# Side-chain requirements at a helical site on YgiN

The putative quinol monooxygenase YgiN from Syntrophaceae presents a chemically mixed site: a largely helical stretch rich in alanine and other nonpolar residues, bordered by lysine, arginine and glutamate. Small side chains give a partner little to grip, while charged ones are costly to remove from water. A binder, here a helical miniprotein of 94 residues, has to accommodate both.

Target sequence: MIHVVATLELQPGKRKEFLAVFHAFAAEVRKEKGCIEYGIAADVPSGIGAQPPVRENAVVIIEKWADLGALKVHLASPGMAAYREQTGNFVAGRDLRILQPV

Starting binder sequence: SVDPEVRRRLKRELGRRIRRSLREGGLDADELRRSDDPELLFAFYGFLAAFAALYFRRRAPEASPAEREAGAAIVREIRREWERARERYERALQ

A model of the two together, with the target as the first chain:
């Protein structure tokens, strides 16, 4: 089991456009061999003091893959090429964490 | 006929954009190209083909005739490599 947390910093005002492309893409990703979860979240103002300030231009992609092989095939896929080409203008920065349960 | 200087220039430009896109996903193009995993290679050449087709399609309205010809030839070359990678993967499944 591989967990992925991808934090994307979006260009201001581009969240809605990015999400439209992402949701269509994610529906196809969930059909890929070894994809267990593929979704997206944003910060919520929770009132919980341990939470840092809400990030207005960030989204977090949360994924689960059966193994590293499936993840690598996904990252190198034709669908990923199209997705990155469609969304490149909306993304200002990326932080990718590839994790396993311990 | 395809102008070889135009083709070389466009391949370099495409290559830089592909490498950037892969690096943003944590992948290295040279490492992928050297892989012995047939499934990964099949996916990788599919990535290259899809990226190249989209790249040149978006630029076609402003491209010269020579650039359009070179772009089409580059896409055809990559699609042939993708077909070969598919065949290798299918044989590996047997």
């Amino acid at each position: 089991m591989i967990h992925v947390v991808a934090t994307l910093e979006l260009q201001p005002g581009k969240r809605k456009e990015f999400l439209a492309v992402f949701h269509a893409f994610a529906a196809e990703v969930r059909k890929e061999k070894g994809c267990i979860e593929y979704g997206i979240a944003a910060d919520v103002p929770s009132g919980i003091g341990a939470q840092p300030p809400v990030r207005e231009n960030a989204v977090v992609i949360i994924e689960k893959w059966a193994d590293l092989g499936a993840l690598k095939v996904h990252l190198a896929s034709p669908g990923m090429a199209a997705y990155r080409e469609q969304t490149g203008n909306f993304v200002a920065g990326r932080d990718l964490r590839i994790l396993q349960p311990v | 006929s395809v102008d070889p200087e135009v083709r070389r220039r466009l391949k370099r430009e495409l290559g830089r954009r592909i490498r950037r896109s892969l690096r943003e996903g944590g992948l290295d193009a040279d490492e992928l190209r050297r892989s012995d995993d047939p499934e990964l290679l099949f996916a990788f050449y599919g990535f290259l083909a899809a990226f190249a087709a989209l790249y040149f399609r978006r630029r076609a309205p402003e491209a010269s005739p020579a650039e359009r010809e070179a772009g089409a030839a580059i896409v055809r070359e990559i699609r042939r490599e993708w077909e070969r990678a598919r065949e290798r993967y299918e044989r590996a499944l047997q």

All structures and binding outcomes described here are computed, and none comes from an experiment. Each candidate makes one replacement in the reference, the best design up to that point, and is compared with it.

## The edge of the interface at target Leu75 to Pro78

L22V shortens Leu22, a residue of binder helix 1 that only grazes target Leu75. Predicted affinity falls sharply, and no reliable bound arrangement emerges. So slight a contact hardly explains the loss, although β-branched valine may destabilize the binder's own helix.

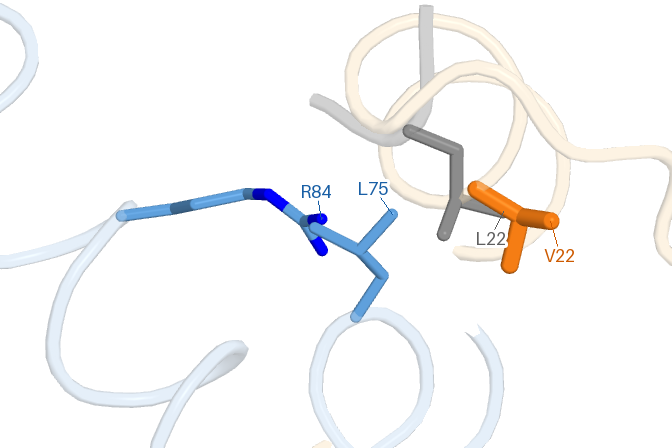
L22V is shown with the old side chain in gray, the new one in orange, and target Leu75 and Arg84 in blue. These views use one predicted model apiece and draw its polar contacts as dashes; the description keeps to bonds found in a majority of the models.

In binder helix 3, G46N adds an amide side chain where Gly46 lies just within reach of target Pro78. The result is a large fall in predicted affinity. The binder's placement becomes uncertain, possibly because there is too little room beside the proline ring.

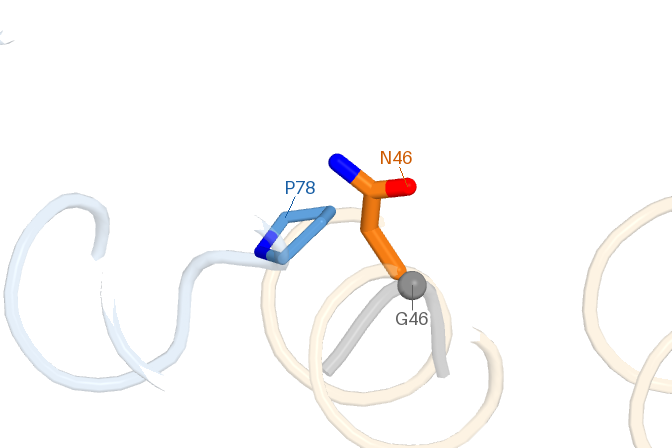
G46N is superimposed on the reference pose beside target Pro78.

Leu32 of binder helix 2 rests against target Ala76, and L32R makes it longer and positively charged. Predicted affinity drops steeply, with no well-defined complex. Arginine probably suits this nonpolar contact poorly, since an alanine methyl group cannot compensate for the water its charge would lose.

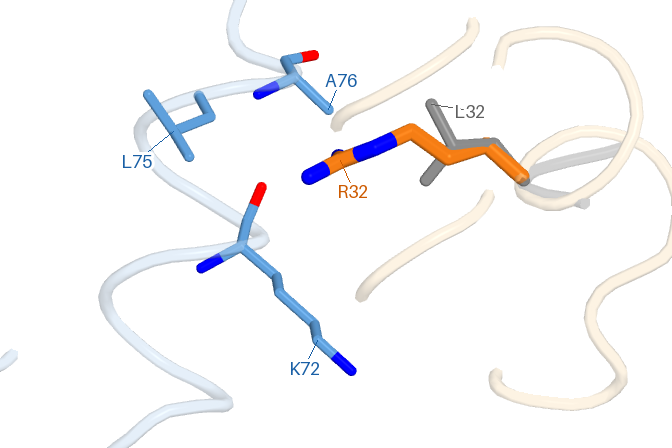
L32R is overlaid on the reference pose near target Lys72, Leu75 and Ala76.

## Binder helix 3 along the site

E39M removes the charge of binder Glu39, which forms a salt bridge with target Lys33 and lies against Val73. This candidate falls far below the reference in predicted affinity and cannot be placed with confidence. Methionine has comparable reach, which points to the missing carboxylate as the likely cause.

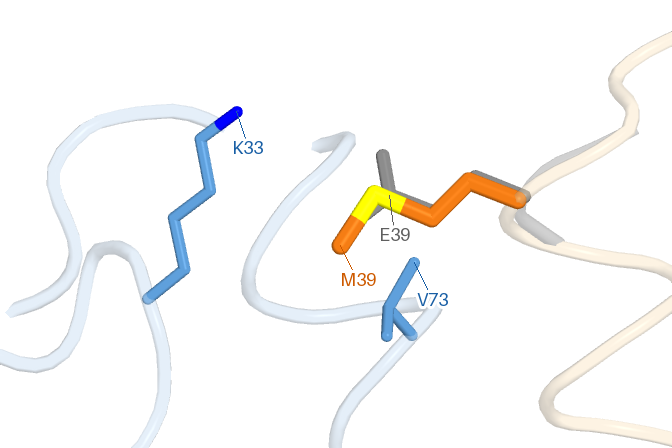
E39M appears with target Lys33 and Val73.

Binder Ala43 also meets target Val73, one helical turn further on, and A43I enlarges it. Predicted affinity falls heavily. No dependable binding geometry remains, suggesting that a space suited to a methyl group cannot take a branched side chain.

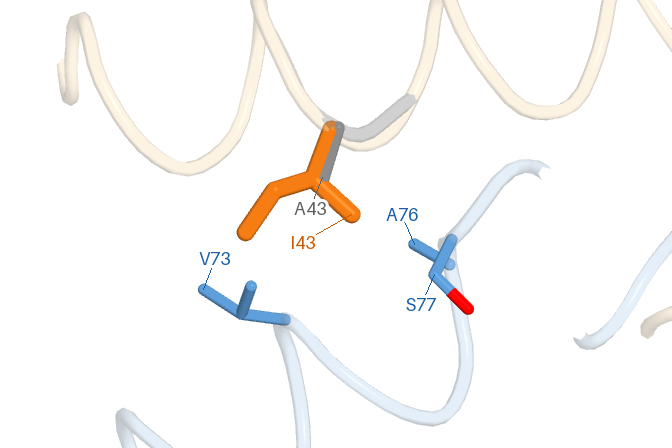
A43I is laid over the reference pose with target Val73, Ala76 and Ser77.

G46A adds just a methyl group at the glancing contact between binder Gly46 and target Pro78. The loss of predicted affinity is large, and the complex is again poorly defined. Alanine normally stabilizes a helix relative to glycine, so crowding is a more plausible cause than helix preference.

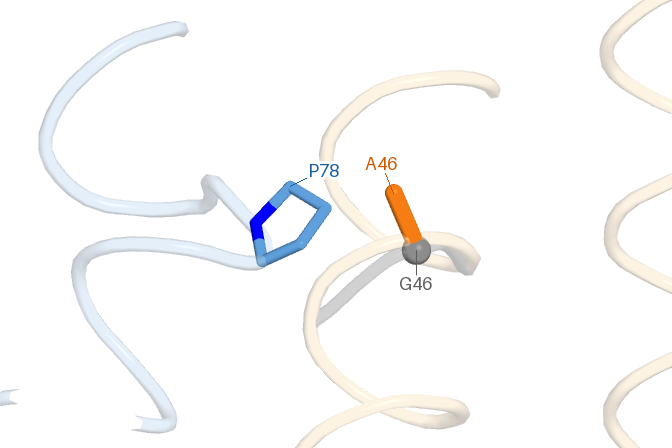
G46A is placed on the reference pose next to target Pro78.

R59N exchanges binder Arg59, which has no persistent target contact, for a shorter, neutral residue. Predicted affinity rises, and this candidate becomes the reference. Asn59 makes no lasting contact either, so direct interactions do not explain the gain.

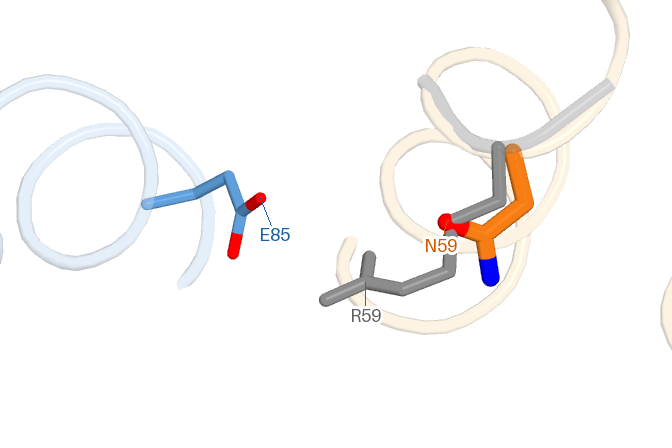
R59N is shown with target Glu85.

## The central patch and target Arg84 and Arg94

Binder Phe47 lies across target Ala76, Ser77, Met80 and Ala81, and F47I trades its ring for a branched aliphatic group. Predicted affinity falls markedly, leaving no convincing bound orientation. Hydrophobicity alone seems insufficient, perhaps because isoleucine cannot span the patch as a flat ring does.

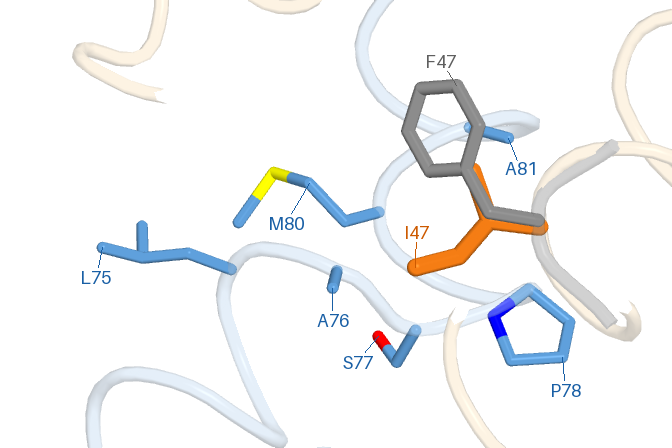
F47I is superimposed on the reference pose among target residues including Ala76, Ser77, Met80 and Ala81.

E24A truncates Glu24 of binder helix 1, which forms a salt bridge with target Arg94 in the starting design but only brushes Arg84 and Arg94 in the present reference. Predicted affinity falls. Ala24 hydrogen-bonds to Arg94 through its backbone, but this may not make up for losing a negative charge near the arginines.

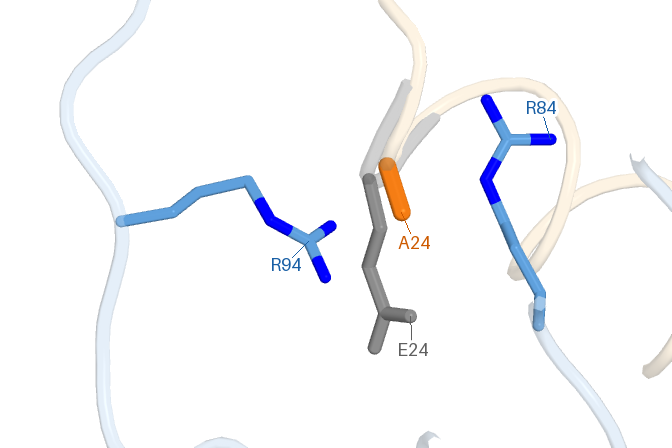
E24A is drawn with target Arg84 and Arg94.

F47Y adds a hydroxyl to the binder ring that covers target Ala76, Ser77, Met80 and Ala81. A large rise in predicted affinity follows, making F47Y/R59N the reference. Tyr47 preserves the ring's contacts and hydrogen-bonds to target Arg84, while binder Phe51 gains contact with target Glu85. Tyrosine probably suits the position because it covers a mostly nonpolar surface and carries a polar group to its charged border.

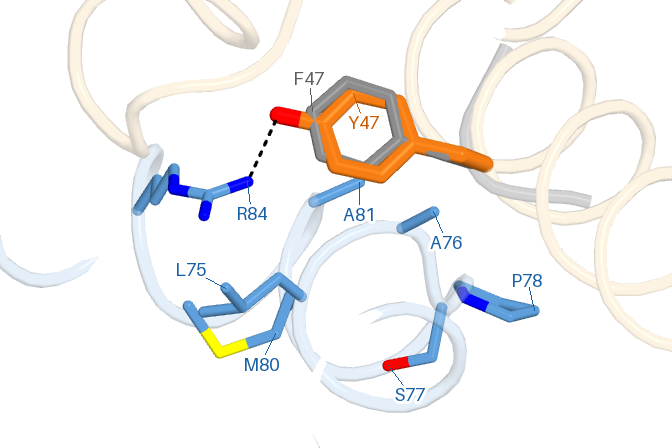
F47Y appears among target residues including Ala76, Ser77, Met80, Ala81 and Arg84.

G25S gives a small polar side chain to binder Gly25, which is in marginal contact with target Leu75 and Arg84. Predicted affinity is essentially unchanged, and the reference stands. Ser25 lies against Leu75 and hydrogen-bonds to Arg84, and binder Glu24 regains its salt bridge with target Arg94. However, binder Leu32 and Phe51 lose contact with target Ala76 and Glu85, respectively, so gains and losses may cancel.

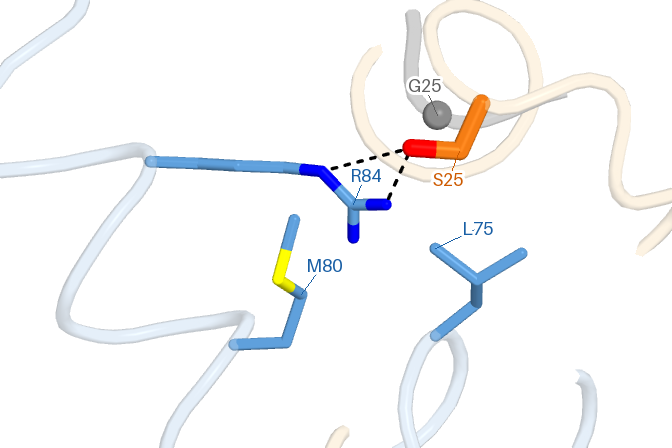
G25S is shown beside target Leu75, Met80 and Arg84.

## Helix 3 and its charged partners, target Lys33 and Glu85

Binder Leu54 touches target Ala82 and Glu85, and L54Y puts an aromatic ring in its place. Predicted affinity declines. Tyr54 retains the contact with Ala82 but not with Glu85, suggesting that the rigid ring follows this surface less well than leucine.

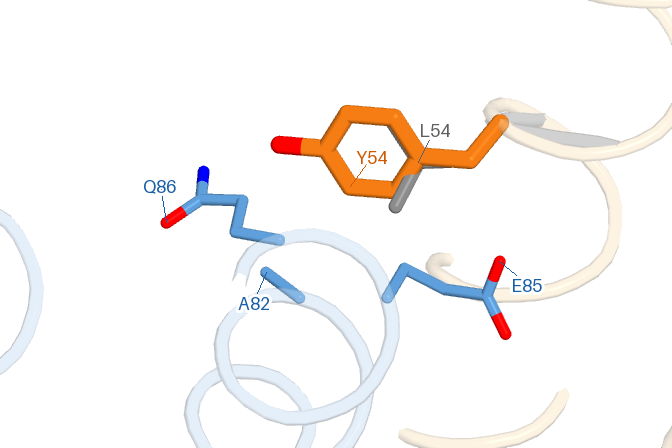
L54Y is drawn with target Ala82, Glu85 and Gln86.

G46F introduces a bulky nonpolar group where binder Gly46 skims target Pro78. Predicted affinity plunges, and no trustworthy complex is obtained. Asparagine, alanine and phenylalanine differ widely yet fare alike, which suggests that any side chain here disturbs either the close approach to the target or the binder's own packing.

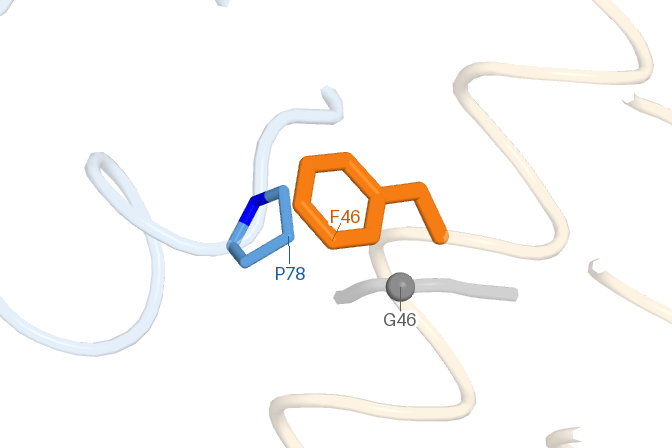
G46F appears next to target Pro78.

With E39F, a ring replaces the binder glutamate that pairs with target Lys33 and touches Val73. Predicted affinity falls a long way. Phe39 contacts both residues but cannot form the salt bridge, and at target Glu85, binder Arg58 gains packing as Phe51 loses it. Nonpolar contact with the lysine appears a poor substitute for charge pairing.

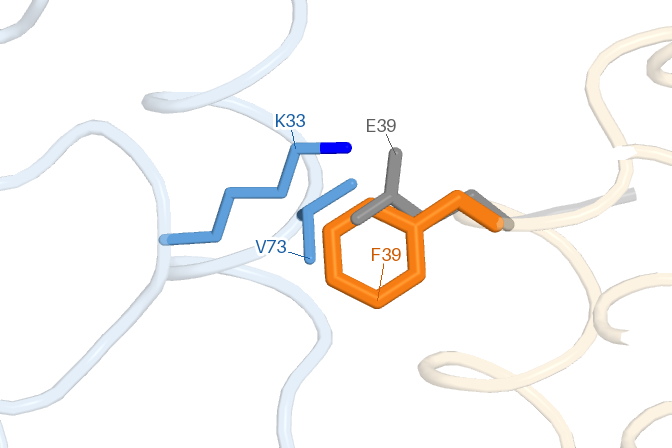
E39F is shown with target Lys33 and Val73.

A49Y enlarges binder Ala49, which makes no consistent contact with the target. Predicted affinity stays about level, and the replacement is not kept. Tyr49 does not engage the target either, so its bulk is probably accommodated outside the interface.

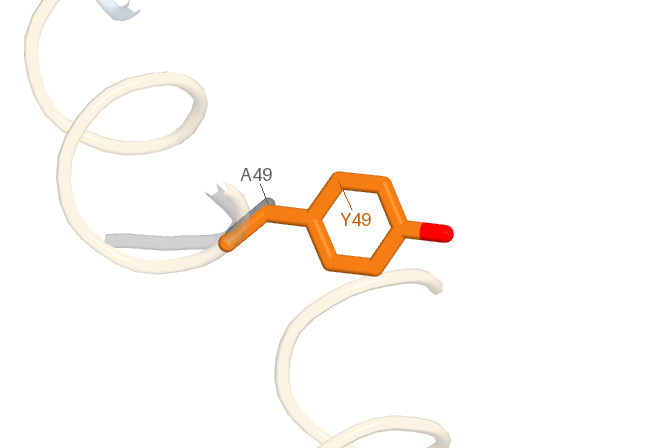
A49Y is shown with no target residue near enough to be drawn.

E39L places a compact aliphatic residue where binder Glu39 meets target Lys33 and Val73. Predicted affinity is lower than that of the reference. Leu39 keeps only the Val73 contact, and binder Phe51 parts from target Glu85. Loss of the salt bridge is a plausible cause shared with methionine and phenylalanine, though the contacts do not show why leucine costs less.

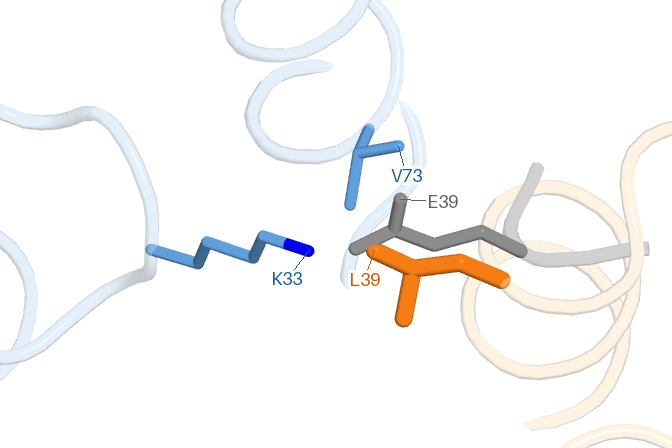
E39L is drawn beside target Lys33 and Val73.

## The nonpolar face of helix 3

Binder Tyr47 covers target Ala76, Ser77, Met80 and Ala81 and hydrogen-bonds to Arg84; Y47W substitutes the larger indole ring. Predicted affinity falls severely, and the binding mode becomes uncertain. Tryptophan lacks the hydroxyl, but so does phenylalanine, which supports a defined complex, so the indole's size or shape probably contributes.

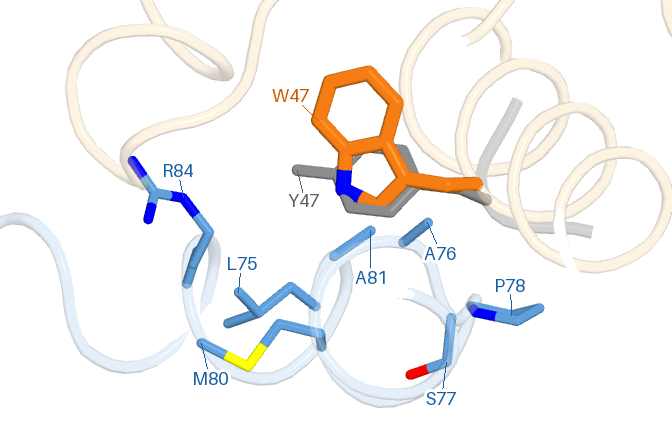
Y47W appears with target residues including Ala76, Ser77, Met80, Ala81 and Arg84.

A50V modestly enlarges binder Ala50, which sits against target Pro78. Predicted affinity rises, and the replacement joins F47Y/R59N in the reference. Val50 reaches target Ala81 and Ala82 as well as Pro78. Trp82 of binder helix 4 also comes to rest on Pro78, although binder Phe51 loses its contact with target Glu85. Valine likely fills space left open above the target's small alanines.

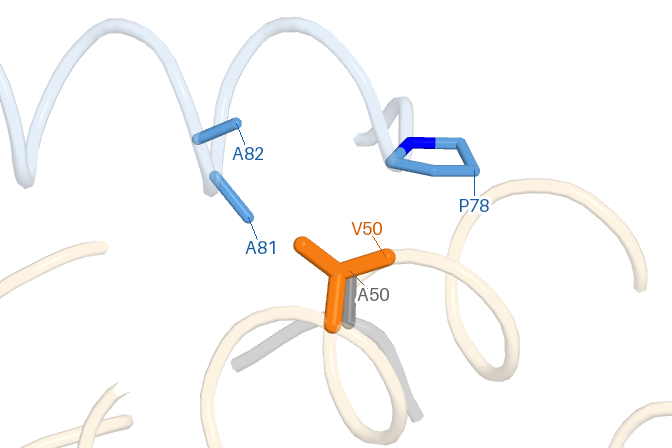
A50V is shown with target Pro78, Ala81 and Ala82.

L40V shortens binder Leu40, which lies against target Lys72 and Val73. The fall in predicted affinity is large, so leucine is retained. Val40 loses Lys72 and scarcely reaches Val73, suggesting that this position needs leucine's length.

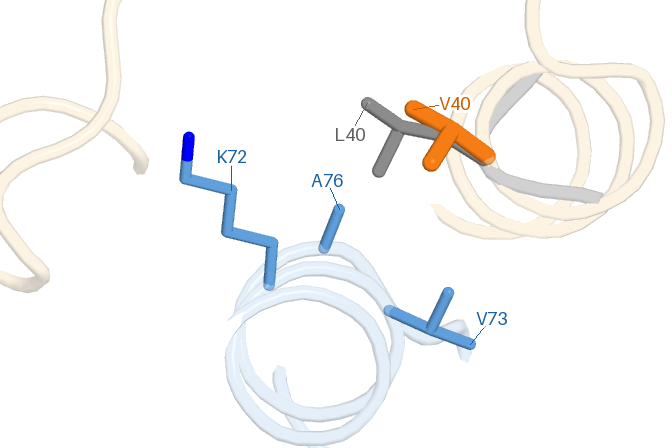
L40V is drawn with target Lys72, Val73 and Ala76.

## The interface as a whole

The best design is F47Y/A50V/R59N. Its predicted affinity is far above that of the starting binder, and its interface is modelled with confidence.

Final binder sequence: SVDPEVRRRLKRELGRRIRRSLREGGLDADELRRSDDPELLFAFYGYLAVFAALYFRRNAPEASPAEREAGAAIVREIRREWERARERYERALQ

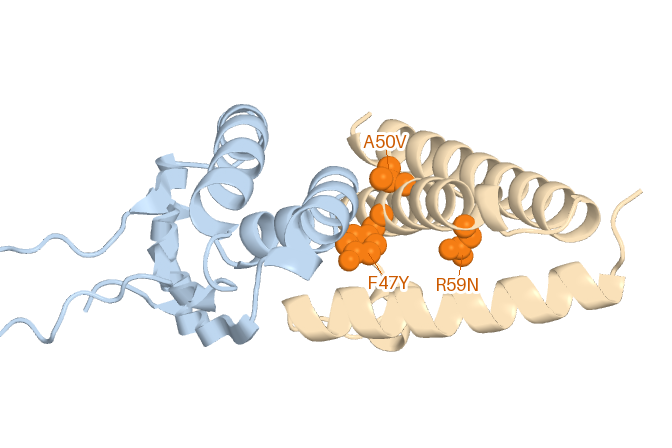
The final complex has the target in pale blue and the binder in pale orange, with the side chains of F47Y/A50V/R59N as orange spheres.

The predictions favor an interface carried by binder helix 3, with side chains closely matched in size to the target surface. At its center, position 47 does best as tyrosine, whose ring covers the patch around target Met80 while its hydroxyl reaches Arg84. Valine is preferred to alanine at binder position 50, and leucine to the alternatives tried at 40 and 54. Binder Leu27 and Leu32 extend the nonpolar contact around target Ala76, and binder Trp82 adds to it at target Pro78, although of these only Leu32 is probed by a replacement.

Complementary charges border this surface. The predictions favor binder Glu39 opposite target Lys33, and glutamate over alanine at binder position 24, near the target's arginines. Binder Arg58, which is never varied, pairs with target Glu85. Asparagine is favored over arginine at binder position 59 without an evident contact to account for it.

The changes to avoid, on these predictions, are adding a side chain at binder Gly46, enlarging Ala43 to isoleucine, shortening Leu22 or Leu40 to valine, placing arginine at 32, making Glu39 nonpolar, and putting isoleucine or tryptophan at 47.